# Fitting a minibinder to a strand and loop of a RidA protein

This site on a RidA family protein from candidate-phyla bacteria poses a mixed chemical problem. A strand offers backbone hydrogen bonds, but its side chains range from charged arginine and glutamate to nonpolar isoleucine and tryptophan. Next comes a loop rich in proline, with more charges nearby. A binder must cover the nonpolar surfaces while leaving polar groups with either a partner or access to water.

Target sequence: MATAAHREEIWVPGMPRPISHFVHVVRAGRLVFVSGCVASDDQGRTVGGGDIVAQTRQAHENIKRCLAAAGATFADVCKVTVYLKNVADREKVNTVRQEYFGASRPASTLIEISQFVRPDLLIEIEAIAVLPERRGGGTRGRKRPRPASRKPRRR

Starting binder, 65 residues: GKKRLVVHFDTSEDAYEFAQKFAQLKKKNPNVTEKDVEDLLEKLGVKYKIYKESFGARNIVVIEL

This is the structural model for those sequences.
Amino acid sequence: MATAAHREEIWVPGMPRPISHFVHVVRAGRLVFVSGCVASDDQGRTVGGGDIVAQTRQAHENIKRCLAAAGATFADVCKVTVYLKNVADREKVNTVRQEYFGASRPASTLIEISQFVRPDLLIEIEAIAVLPERRGGGTRGRKRPRPASRKPRRR
Amino acid sequence: GKKRLVVHFDTSEDAYEFAQKFAQLKKKNPNVTEKDVEDLLEKLGVKYKIYKESFGARNIVVIEL
């Protein structure tokens, strides 16, 4: 179904440029794929130093922004994958997760890895969300939306 | 209410530049208007199109006013 595969590559305001060939968020109809979020600030610097709790909070703040850019919240998240430098941090990570997810419970994988792209990172989290039909942008068989406002500029 | 705009760009570079400038604008003024967004886009001098809702496209920035 061609229109059900409305695939959008979404850049999140204020987030750092992806270091590789990827985008912050991909939305395909009701599916939302959030690229792995780490404890980066808006300048791409690691927040929290060696503090796993601080890094986990920053990673979740970044996920929150990515979800919002696609019209989603943590309540819409179906699956998370958590990559840790040290699996012994699991309980501290779970405590922060509860702050963001509240009563919602995602499907979850949590594993230890050998290294991240930057050596001061302690955690990376990717997420998949599903939007309710009432909030989804794409519909099957629908044509492209018309522009709401057009002011093309030349250079 | 809130207004959701989907802004399309020809290149990822333009999308990223707008995303950064809009974030800066929003920090200074949380009550950014659609006119403020249009003024920013005109100042950047990039090609863009604004839509009310999403469809399959690359190099988009979604904003909520």
């Amino acid at each position: 179904m061609a229109t059900a595969a409305h695939r959008e590559e979404i850049w999140v305001p204020g987030m750092p440029r992806p270091i590789s060939h990827f985008v912050h968020v991909v939305r395909a109809g009701r599916l939302v794929f959030v690229s792995g979020c780490v404890a980066s600030d808006d300048q791409g610097r690691t927040v929290g130093g060696g503090d796993i709790v601080a890094q986990t909070r920053q990673a979740h703040e970044n996920i929150k922004r990515c979800l919002a850019a696609a019209g989603a919240t943590f309540a819409d998240v179906c699956k998370v994958t958590v990559y840790l430098k040290n699996v012994a941090d699991r309980e501290k990570v779970n405590t922060v997760r509860q702050e963001y997810f509240g009563a919602s419970r995602p499907a979850s994988t949590l594993i230890e890895i050998s290294q991240f792209v930057r050596p001061d990172l302690l955690i990376e989290i990717e997420a998949i969300a599903v939007l309710p039909e009432r909030r989804g942008g794409g519909t099957r068989g629908r044509k492209r939306p018309r522009p709401a406002s057009r002011k093309p500029r030349r250079r | 209410g809130k207004k959701r705009l989907v802004v399309h760009f020809d290149t990822s570079e333009d999308a990223y530049e707008f995303a950064q400038k809009f974030a800066q604008l929003k920090k200074k003024n949380p009550n950014v208007t659609e006119k403020d967004v249009e003024d920013l886009l005109e100042k950047l001098g990039v090609k863009y199109k604004i839509y009310k809702e999403s469809f399959g496209a690359r190099n988009i920035v979604v904003i909520e006013l």

All structures and binding effects described here are computed, and none has been measured.

At the start, the binder's first helix lies against target Trp11 and the loop that follows, while binder Ala57 and Ile60 pair with the target strand through their backbones. Each step modifies the running best. Target residues are always labelled as such, and all others belong to the binder.

## 1. Leu44Trp and Gly56Tyr

Together, Leu44Trp and Gly56Tyr are expected to hurt badly, and neither is kept. Leu44, in the second helix, has no lasting contact, while loop residue Gly56 grazes target His6, Arg7 and Glu8. The variant cannot be placed reliably on the target. Tyrosine may crowd the loop, or tryptophan may disturb the binder's fold.

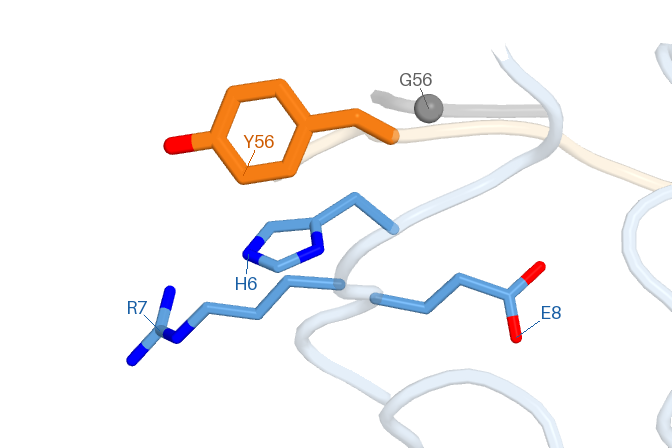
Gly56Tyr is shown with the old residue in gray, the new side chain in orange, and target His6, Arg7 and Glu8 in blue. Only one of the repeated predictions is pictured each time, with dashes for its possible hydrogen bonds; some don't hold up in repeat predictions, and the text doesn't count them.

## 2. Lys52Ser and Phe55Tyr

Lys52Ser with Phe55Tyr is expected to make little difference, so the starting design stays. Both sit in a loop. Serine gives up lysine's contact with target Ala148, and tyrosine keeps the backbone hydrogen bond to target Glu8 but leaves target Arg144 and Pro145. The binder shifts and sheds hydrogen bonds to target Gly14, Ala148 and Ser149, which suggests that these are dispensable.

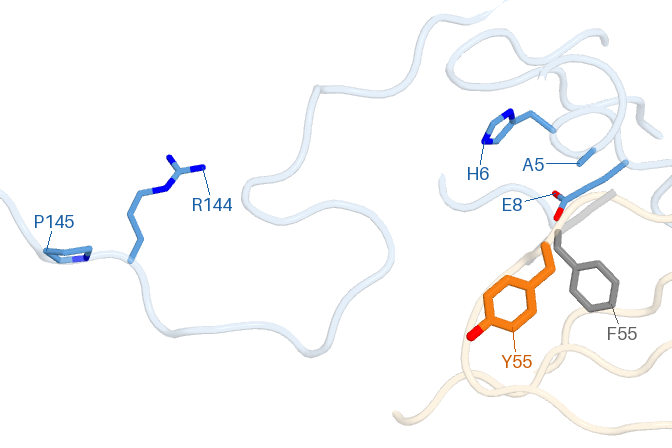
Phe55Tyr appears with target His6, Glu8, Arg144 and Pro145.

## 3. Arg4Tyr and Ala57Gly

The pair Arg4Tyr and Ala57Gly is expected to help greatly and gives a new running best. In the first strand, tyrosine removes a positive charge from beside target Arg27 and makes no stable contact itself. In the loop, Gly57 retains alanine's backbone hydrogen bonds to target Arg7 and Glu9. Ala19 also trades its hydrogen bond to target Gly14 for packing against target Pro13. Reduced repulsion or a more adaptable backbone could be responsible, but this step cannot separate them.

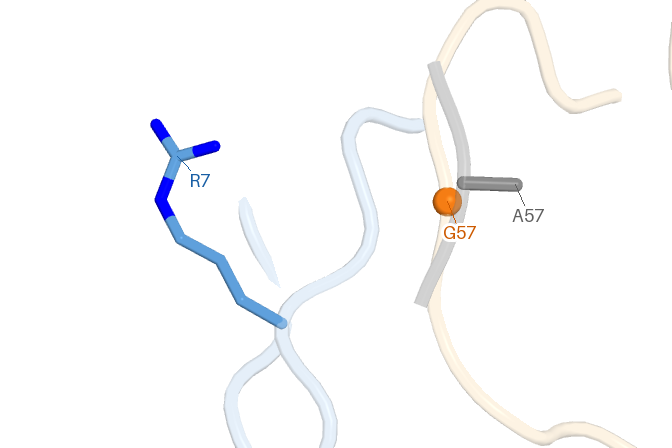
Ala57Gly is drawn beside target Arg7.

## 4. Tyr51Trp and Ile60Lys

Combining Tyr51Trp and Ile60Lys is expected to hurt severely, and both are dropped. Tyr51, in the second strand, lies against the target's tail around Pro145. Ile60, in the third, rests on target Glu8 and Ile10 while its backbone bonds to target Glu9 and Trp11. No dependable arrangement emerges for the variant. A charge beside the target's isoleucine is plausibly costly, although the larger ring at 51 may contribute.

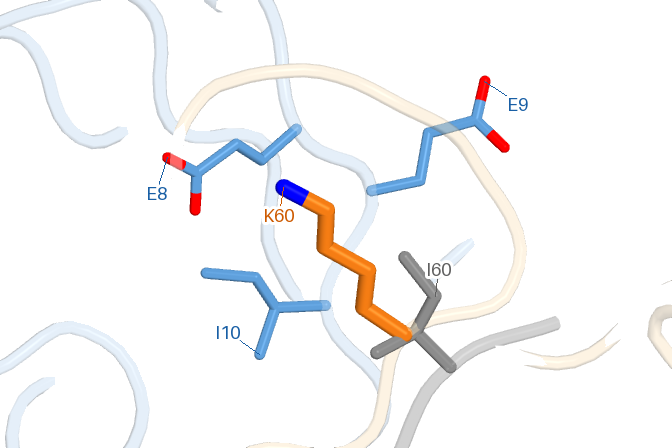
Ile60Lys is shown with target Glu8, Glu9 and Ile10.

## 5. Ala23Phe

Ala23Phe is expected to help, and it joins the running best. From the first helix, alanine reaches only target Pro13, whereas phenylalanine also meets target Gly14, Asp42 and Arg65. Elsewhere, Tyr16 gains a hydrogen bond to the backbone of target Arg17. Aromatic rings sit well against proline and the exposed backbone of glycine, so the ring probably covers surface that a methyl group leaves open.

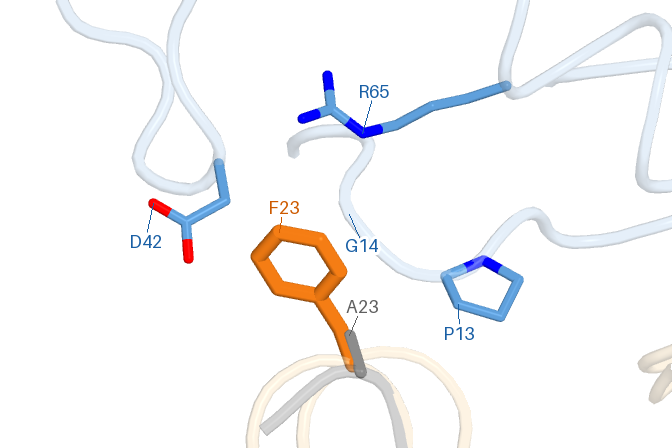
Ala23Phe appears among target Pro13, Gly14, Asp42 and Arg65.

## 6. Ala19Trp

Ala19Trp is expected to hurt greatly, so alanine remains. Ala19 sits one helical turn from Phe23, directly against target Pro13. With tryptophan there, the model finds no convincing complex. The helix is likely too close to the target loop here to admit a large ring.

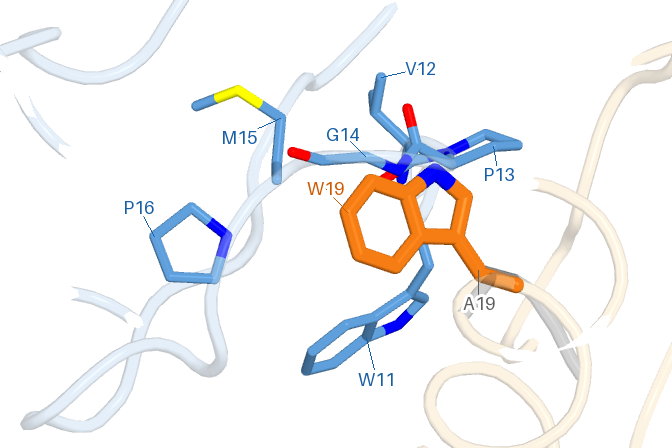
Ala19Trp, overlaid on the earlier design's pose, is shown with target residues Trp11 through Pro16.

## 7. Ala15Gln

The substitution Ala15Gln is expected to hurt sharply and is set aside. Alanine's methyl group, also on the first helix, rests against target Trp11, and the glutamine variant has no trustworthy placement. A longer, polar side chain may push the helix away from the tryptophan or bury an amide without partners.

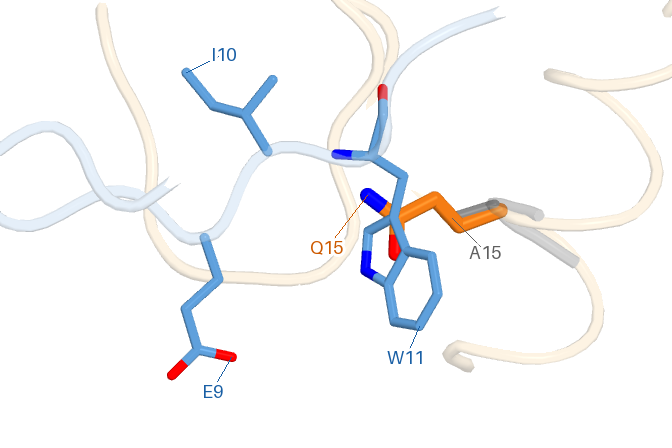
Ala15Gln, superimposed on the earlier design's pose, is drawn with target Glu9, Ile10 and Trp11.

## 8. Arg58Gly

Arg58Gly is expected to hurt a great deal, leaving the running best unchanged. In the starting model, this loop arginine lies along target Glu9 and forms a salt bridge with it, despite the nearby positive charge of target Arg7. With glycine, the binder's position becomes uncertain. Losing the side chain removes packing and charge pairing, and a third consecutive glycine may leave the loop too floppy.

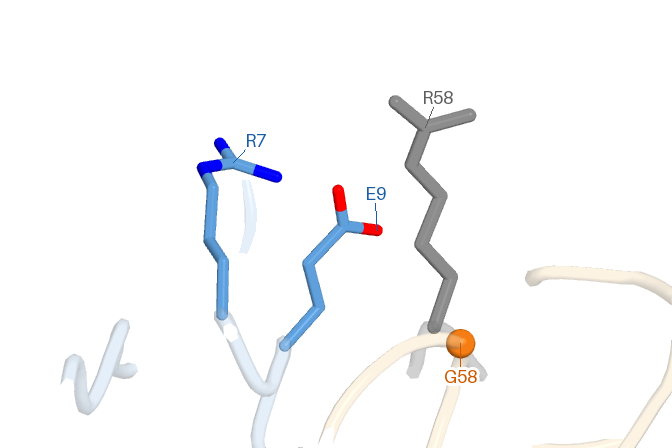
Arg58Gly is shown near target Arg7 and Glu9.

## 9. Phe23His and Tyr48Val

Made together, Phe23His and Tyr48Val are expected to hurt heavily, and neither carries forward. Histidine still covers target Pro13 and Gly14 and hydrogen-bonds to target Asp42, but loses target Arg65. In a loop, Val48 gives up tyrosine's packing on target Arg150 and Lys151 and its backbone bond to the latter, retaining only glancing contacts. Either the more polar ring at 23 or the losses at 48 could explain the result.

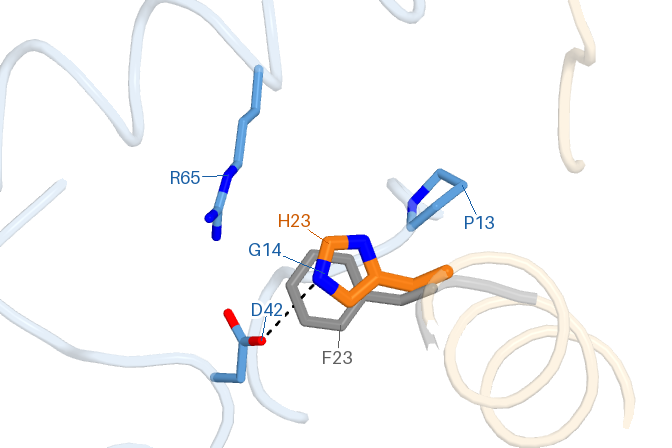
Phe23His appears with target Pro13, Gly14, Asp42 and Arg65.

## 10. Gly45Ala

Gly45Ala is expected neither to help nor to hurt, and glycine stays. This loop residue only brushes target Lys151, and alanine makes no persistent contact. The position seems peripheral enough to tolerate a methyl group without gaining from it.

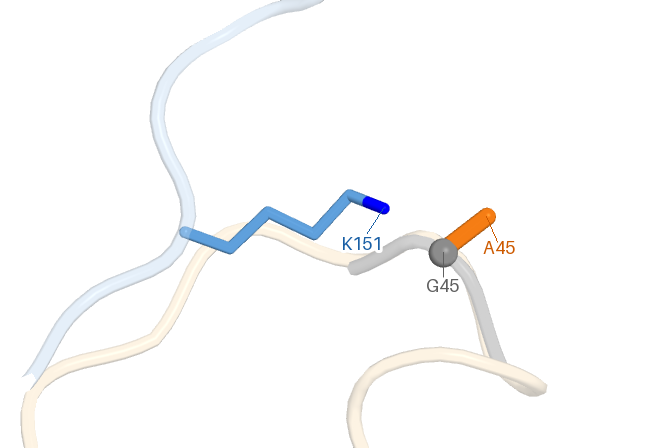
Gly45Ala is drawn with target Lys151.

## 11. Tyr4Arg and Ser12Gly

Tyr4Arg plus Ser12Gly is expected to help, and both enter the running best. Where tyrosine had no stable contact, the restored arginine skims target Ala69, Ala70 and Gly71, without its earlier approach to target Arg27. In the first helix, Gly12 touches target Trp11 more lightly than serine did, and neighbouring Glu13 gains a salt bridge to target Arg17. The helix may settle differently, though neither substitution can be credited alone. Arginine at 4 is evidently not always a liability.

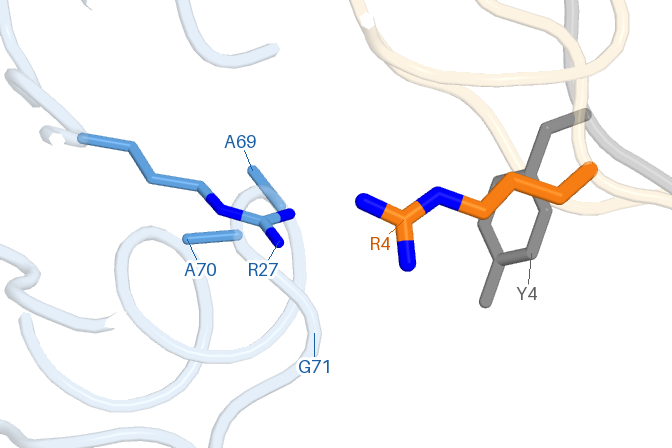
Tyr4Arg is shown with target Arg27, Ala69, Ala70 and Gly71.

## 12. Phe23Tyr and Glu42Leu

No appreciable change is expected from Phe23Tyr with Glu42Leu, and the pair is not adopted. Tyrosine covers target Pro13, Gly14 and Asp42, just as phenylalanine now does, and Gln20 gains a hydrogen bond to target Asp42. On the second helix, position 42 goes from no regular contact to grazing target Arg154. The site appears to accept either ring at 23.

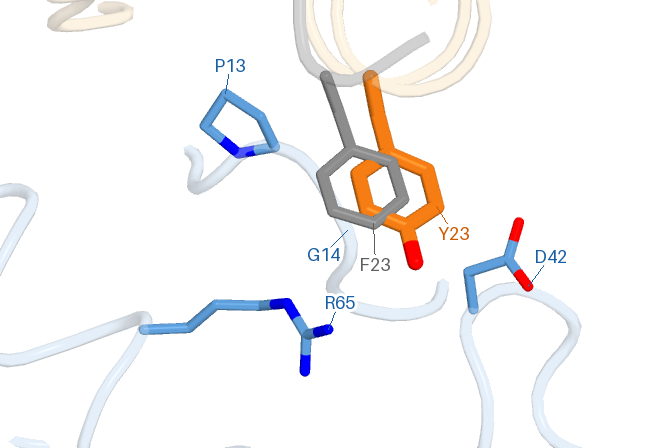
Phe23Tyr appears beside target Pro13, Gly14, Asp42 and Arg65.

## 13. Phe23Leu

On its own, Phe23Leu is expected to hurt severely, so phenylalanine is retained. Leucine loses target Pro13 and scarcely reaches target Gly14 and Asp42. Phe22 also comes off target Pro13, and Gln24 loses its hydrogen bond to target Asp42. New salt bridges, from Lys27 to target Asp42 and from Arg58 to target Glu9, do not compensate. This patch seems to need a broad, flat ring, with hydrophobicity alone being insufficient.

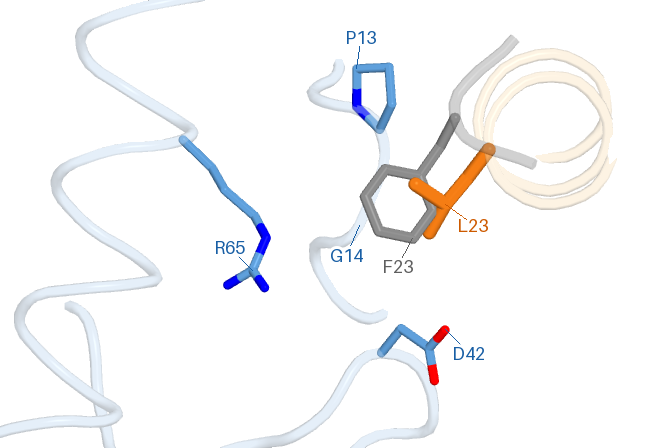
Phe23Leu is drawn with target Pro13, Gly14, Asp42 and Arg65.

## 14. Arg4Thr and Gly57Asn

Arg4Thr and Gly57Asn are jointly expected to hurt greatly and are discarded. Threonine loses arginine's faint contacts, asparagine preserves the backbone bonds to target Arg7 and Glu9, and the salt bridge from Glu13 to target Arg17 disappears. These modest changes do not fully explain so large an effect. One possibility, consistent with step 3, is that the loop prefers no side chain at 57.

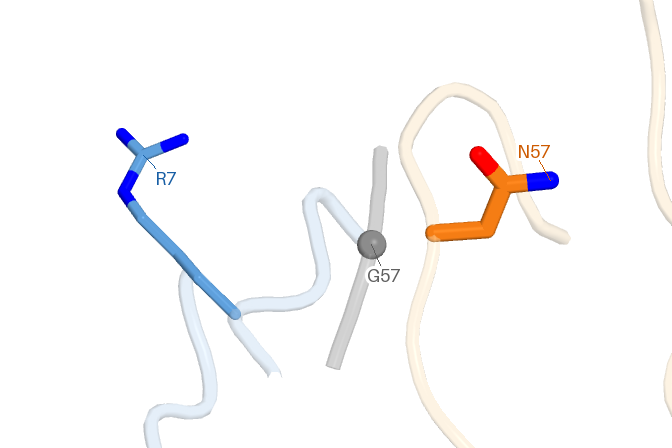
Gly57Asn is shown next to target Arg7.

## 15. Tyr16Arg and Gly45Ser

Pairing Tyr16Arg with Gly45Ser is expected to hurt badly, and the running best stands. From the first helix, Tyr16 lies against target Trp11, Pro16 and Arg17 and hydrogen-bonds to the backbone of that arginine. Arg16 loses this bond and the proline contact, and it brings a like charge close to target Arg17. Position 45 stays off the target, making 16 the likelier cause, though it is not tested alone.

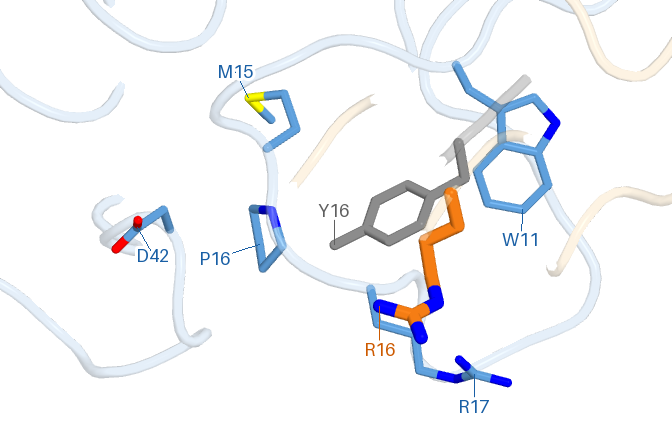
Tyr16Arg appears with target Trp11, Met15, Pro16 and Arg17.

## 16. Phe55His and Ile60Gln

Phe55His with Ile60Gln is expected to hurt strongly, and neither is retained. Histidine loses phenylalanine's light touch on target His6 and Glu8. Glutamine maintains the strand's backbone pairing and its contact with target Glu8, but no longer packs against target Ile10. Alongside step 4, this suggests a need for a nonpolar side chain at 60, although both steps include another substitution.

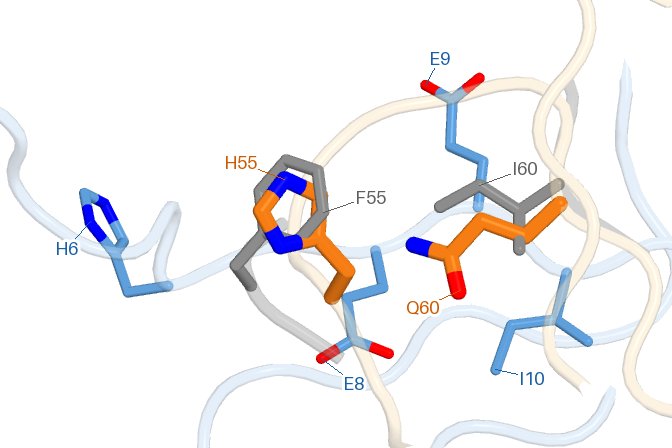
Ile60Gln and Phe55His are shown with target His6, Glu8, Glu9 and Ile10.

## 17. Glu13Tyr and Ala15Ser

The first-helix substitutions Glu13Tyr and Ala15Ser are expected to hurt greatly and are left behind. Tyrosine replaces the salt bridge to target Arg17 with packing, and Tyr16 loses its hydrogen bond to that residue's backbone. Serine still meets target Trp11, but brings a hydroxyl to a largely nonpolar surface. Either change might account for the loss.

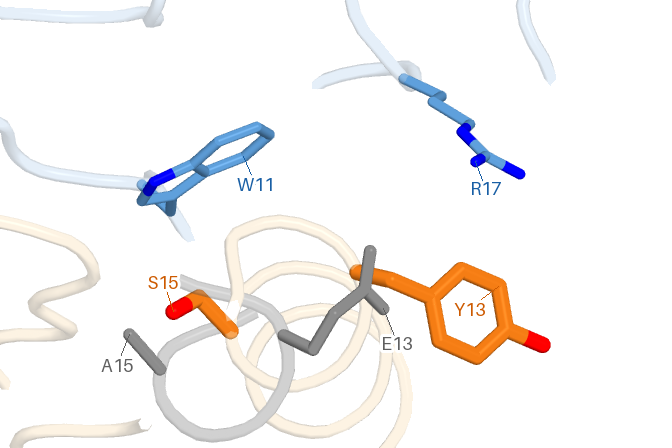
Ala15Ser and Glu13Tyr are drawn with target Trp11 and Arg17.

## 18. Tyr48His

Tyr48His is expected to leave binding about the same, so tyrosine stays. In the running best, this loop tyrosine only skims target Ser149, whereas histidine rests against target Lys151. Glu13 loses its salt bridge to target Arg17, while Arg58 gains one to target Glu9 and approaches target Arg7. These changes may offset one another, and the Glu13 bridge appears not to be essential.

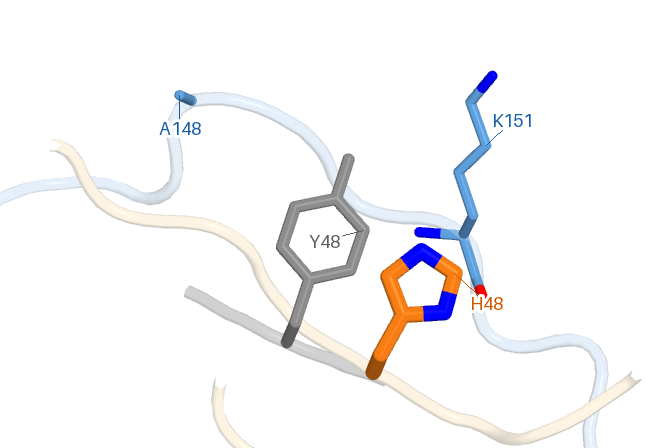
Tyr48His is shown with target Ala148 and Lys151.

## What this target wants from a binder

The overall best is the design from step 11, which is predicted to bind far better than the start. It carries Ser12Gly, Ala23Phe and Ala57Gly, with position 4 back at arginine, and its interface is modelled with confidence.

Final binder: GKKRLVVHFDTGEDAYEFAQKFFQLKKKNPNVTEKDVEDLLEKLGVKYKIYKESFGGRNIVVIEL

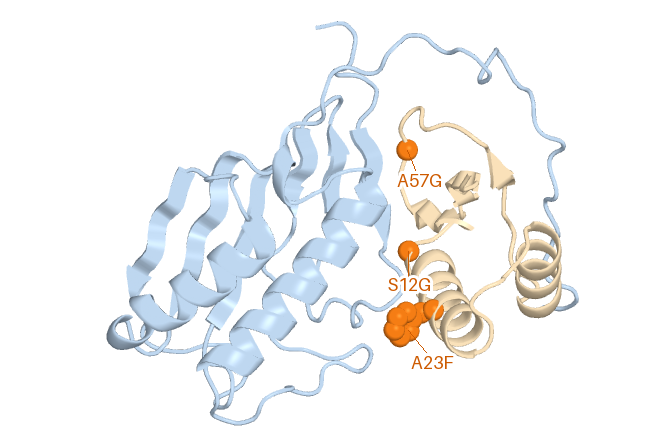
The whole final complex is shown with the target in pale blue, the binder in pale orange and the side chains that differ from the start as orange spheres.

The predictions favor a helix that combines small and aromatic side chains. Alanines at 15 and 19 fit against target Trp11 and Pro13, where larger replacements fare poorly. Tyr16 spans target Trp11, Pro16 and Arg17, with Glu13 supplying a complementary charge nearby. The clearest single gain comes from phenylalanine at 23, over target Pro13 and Gly14. Tyrosine appears acceptable there, but leucine does not.

Along the target strand, the predictions favor backbone pairing through positions 57 and 60, with Arg58 lying against target Glu9. Glycine at 57 and a nonpolar isoleucine at 60 look preferable, though that evidence comes from paired substitutions. Contacts with the target's tail vary between models and are a less dependable guide.

The models argue against bulk at 15 or 19, positive charge at 16, glycine at 58 and polar side chains at 60. They also suggest that an added salt bridge or hydrogen bond is a poor trade for close packing on the target's strand and proline-rich loop.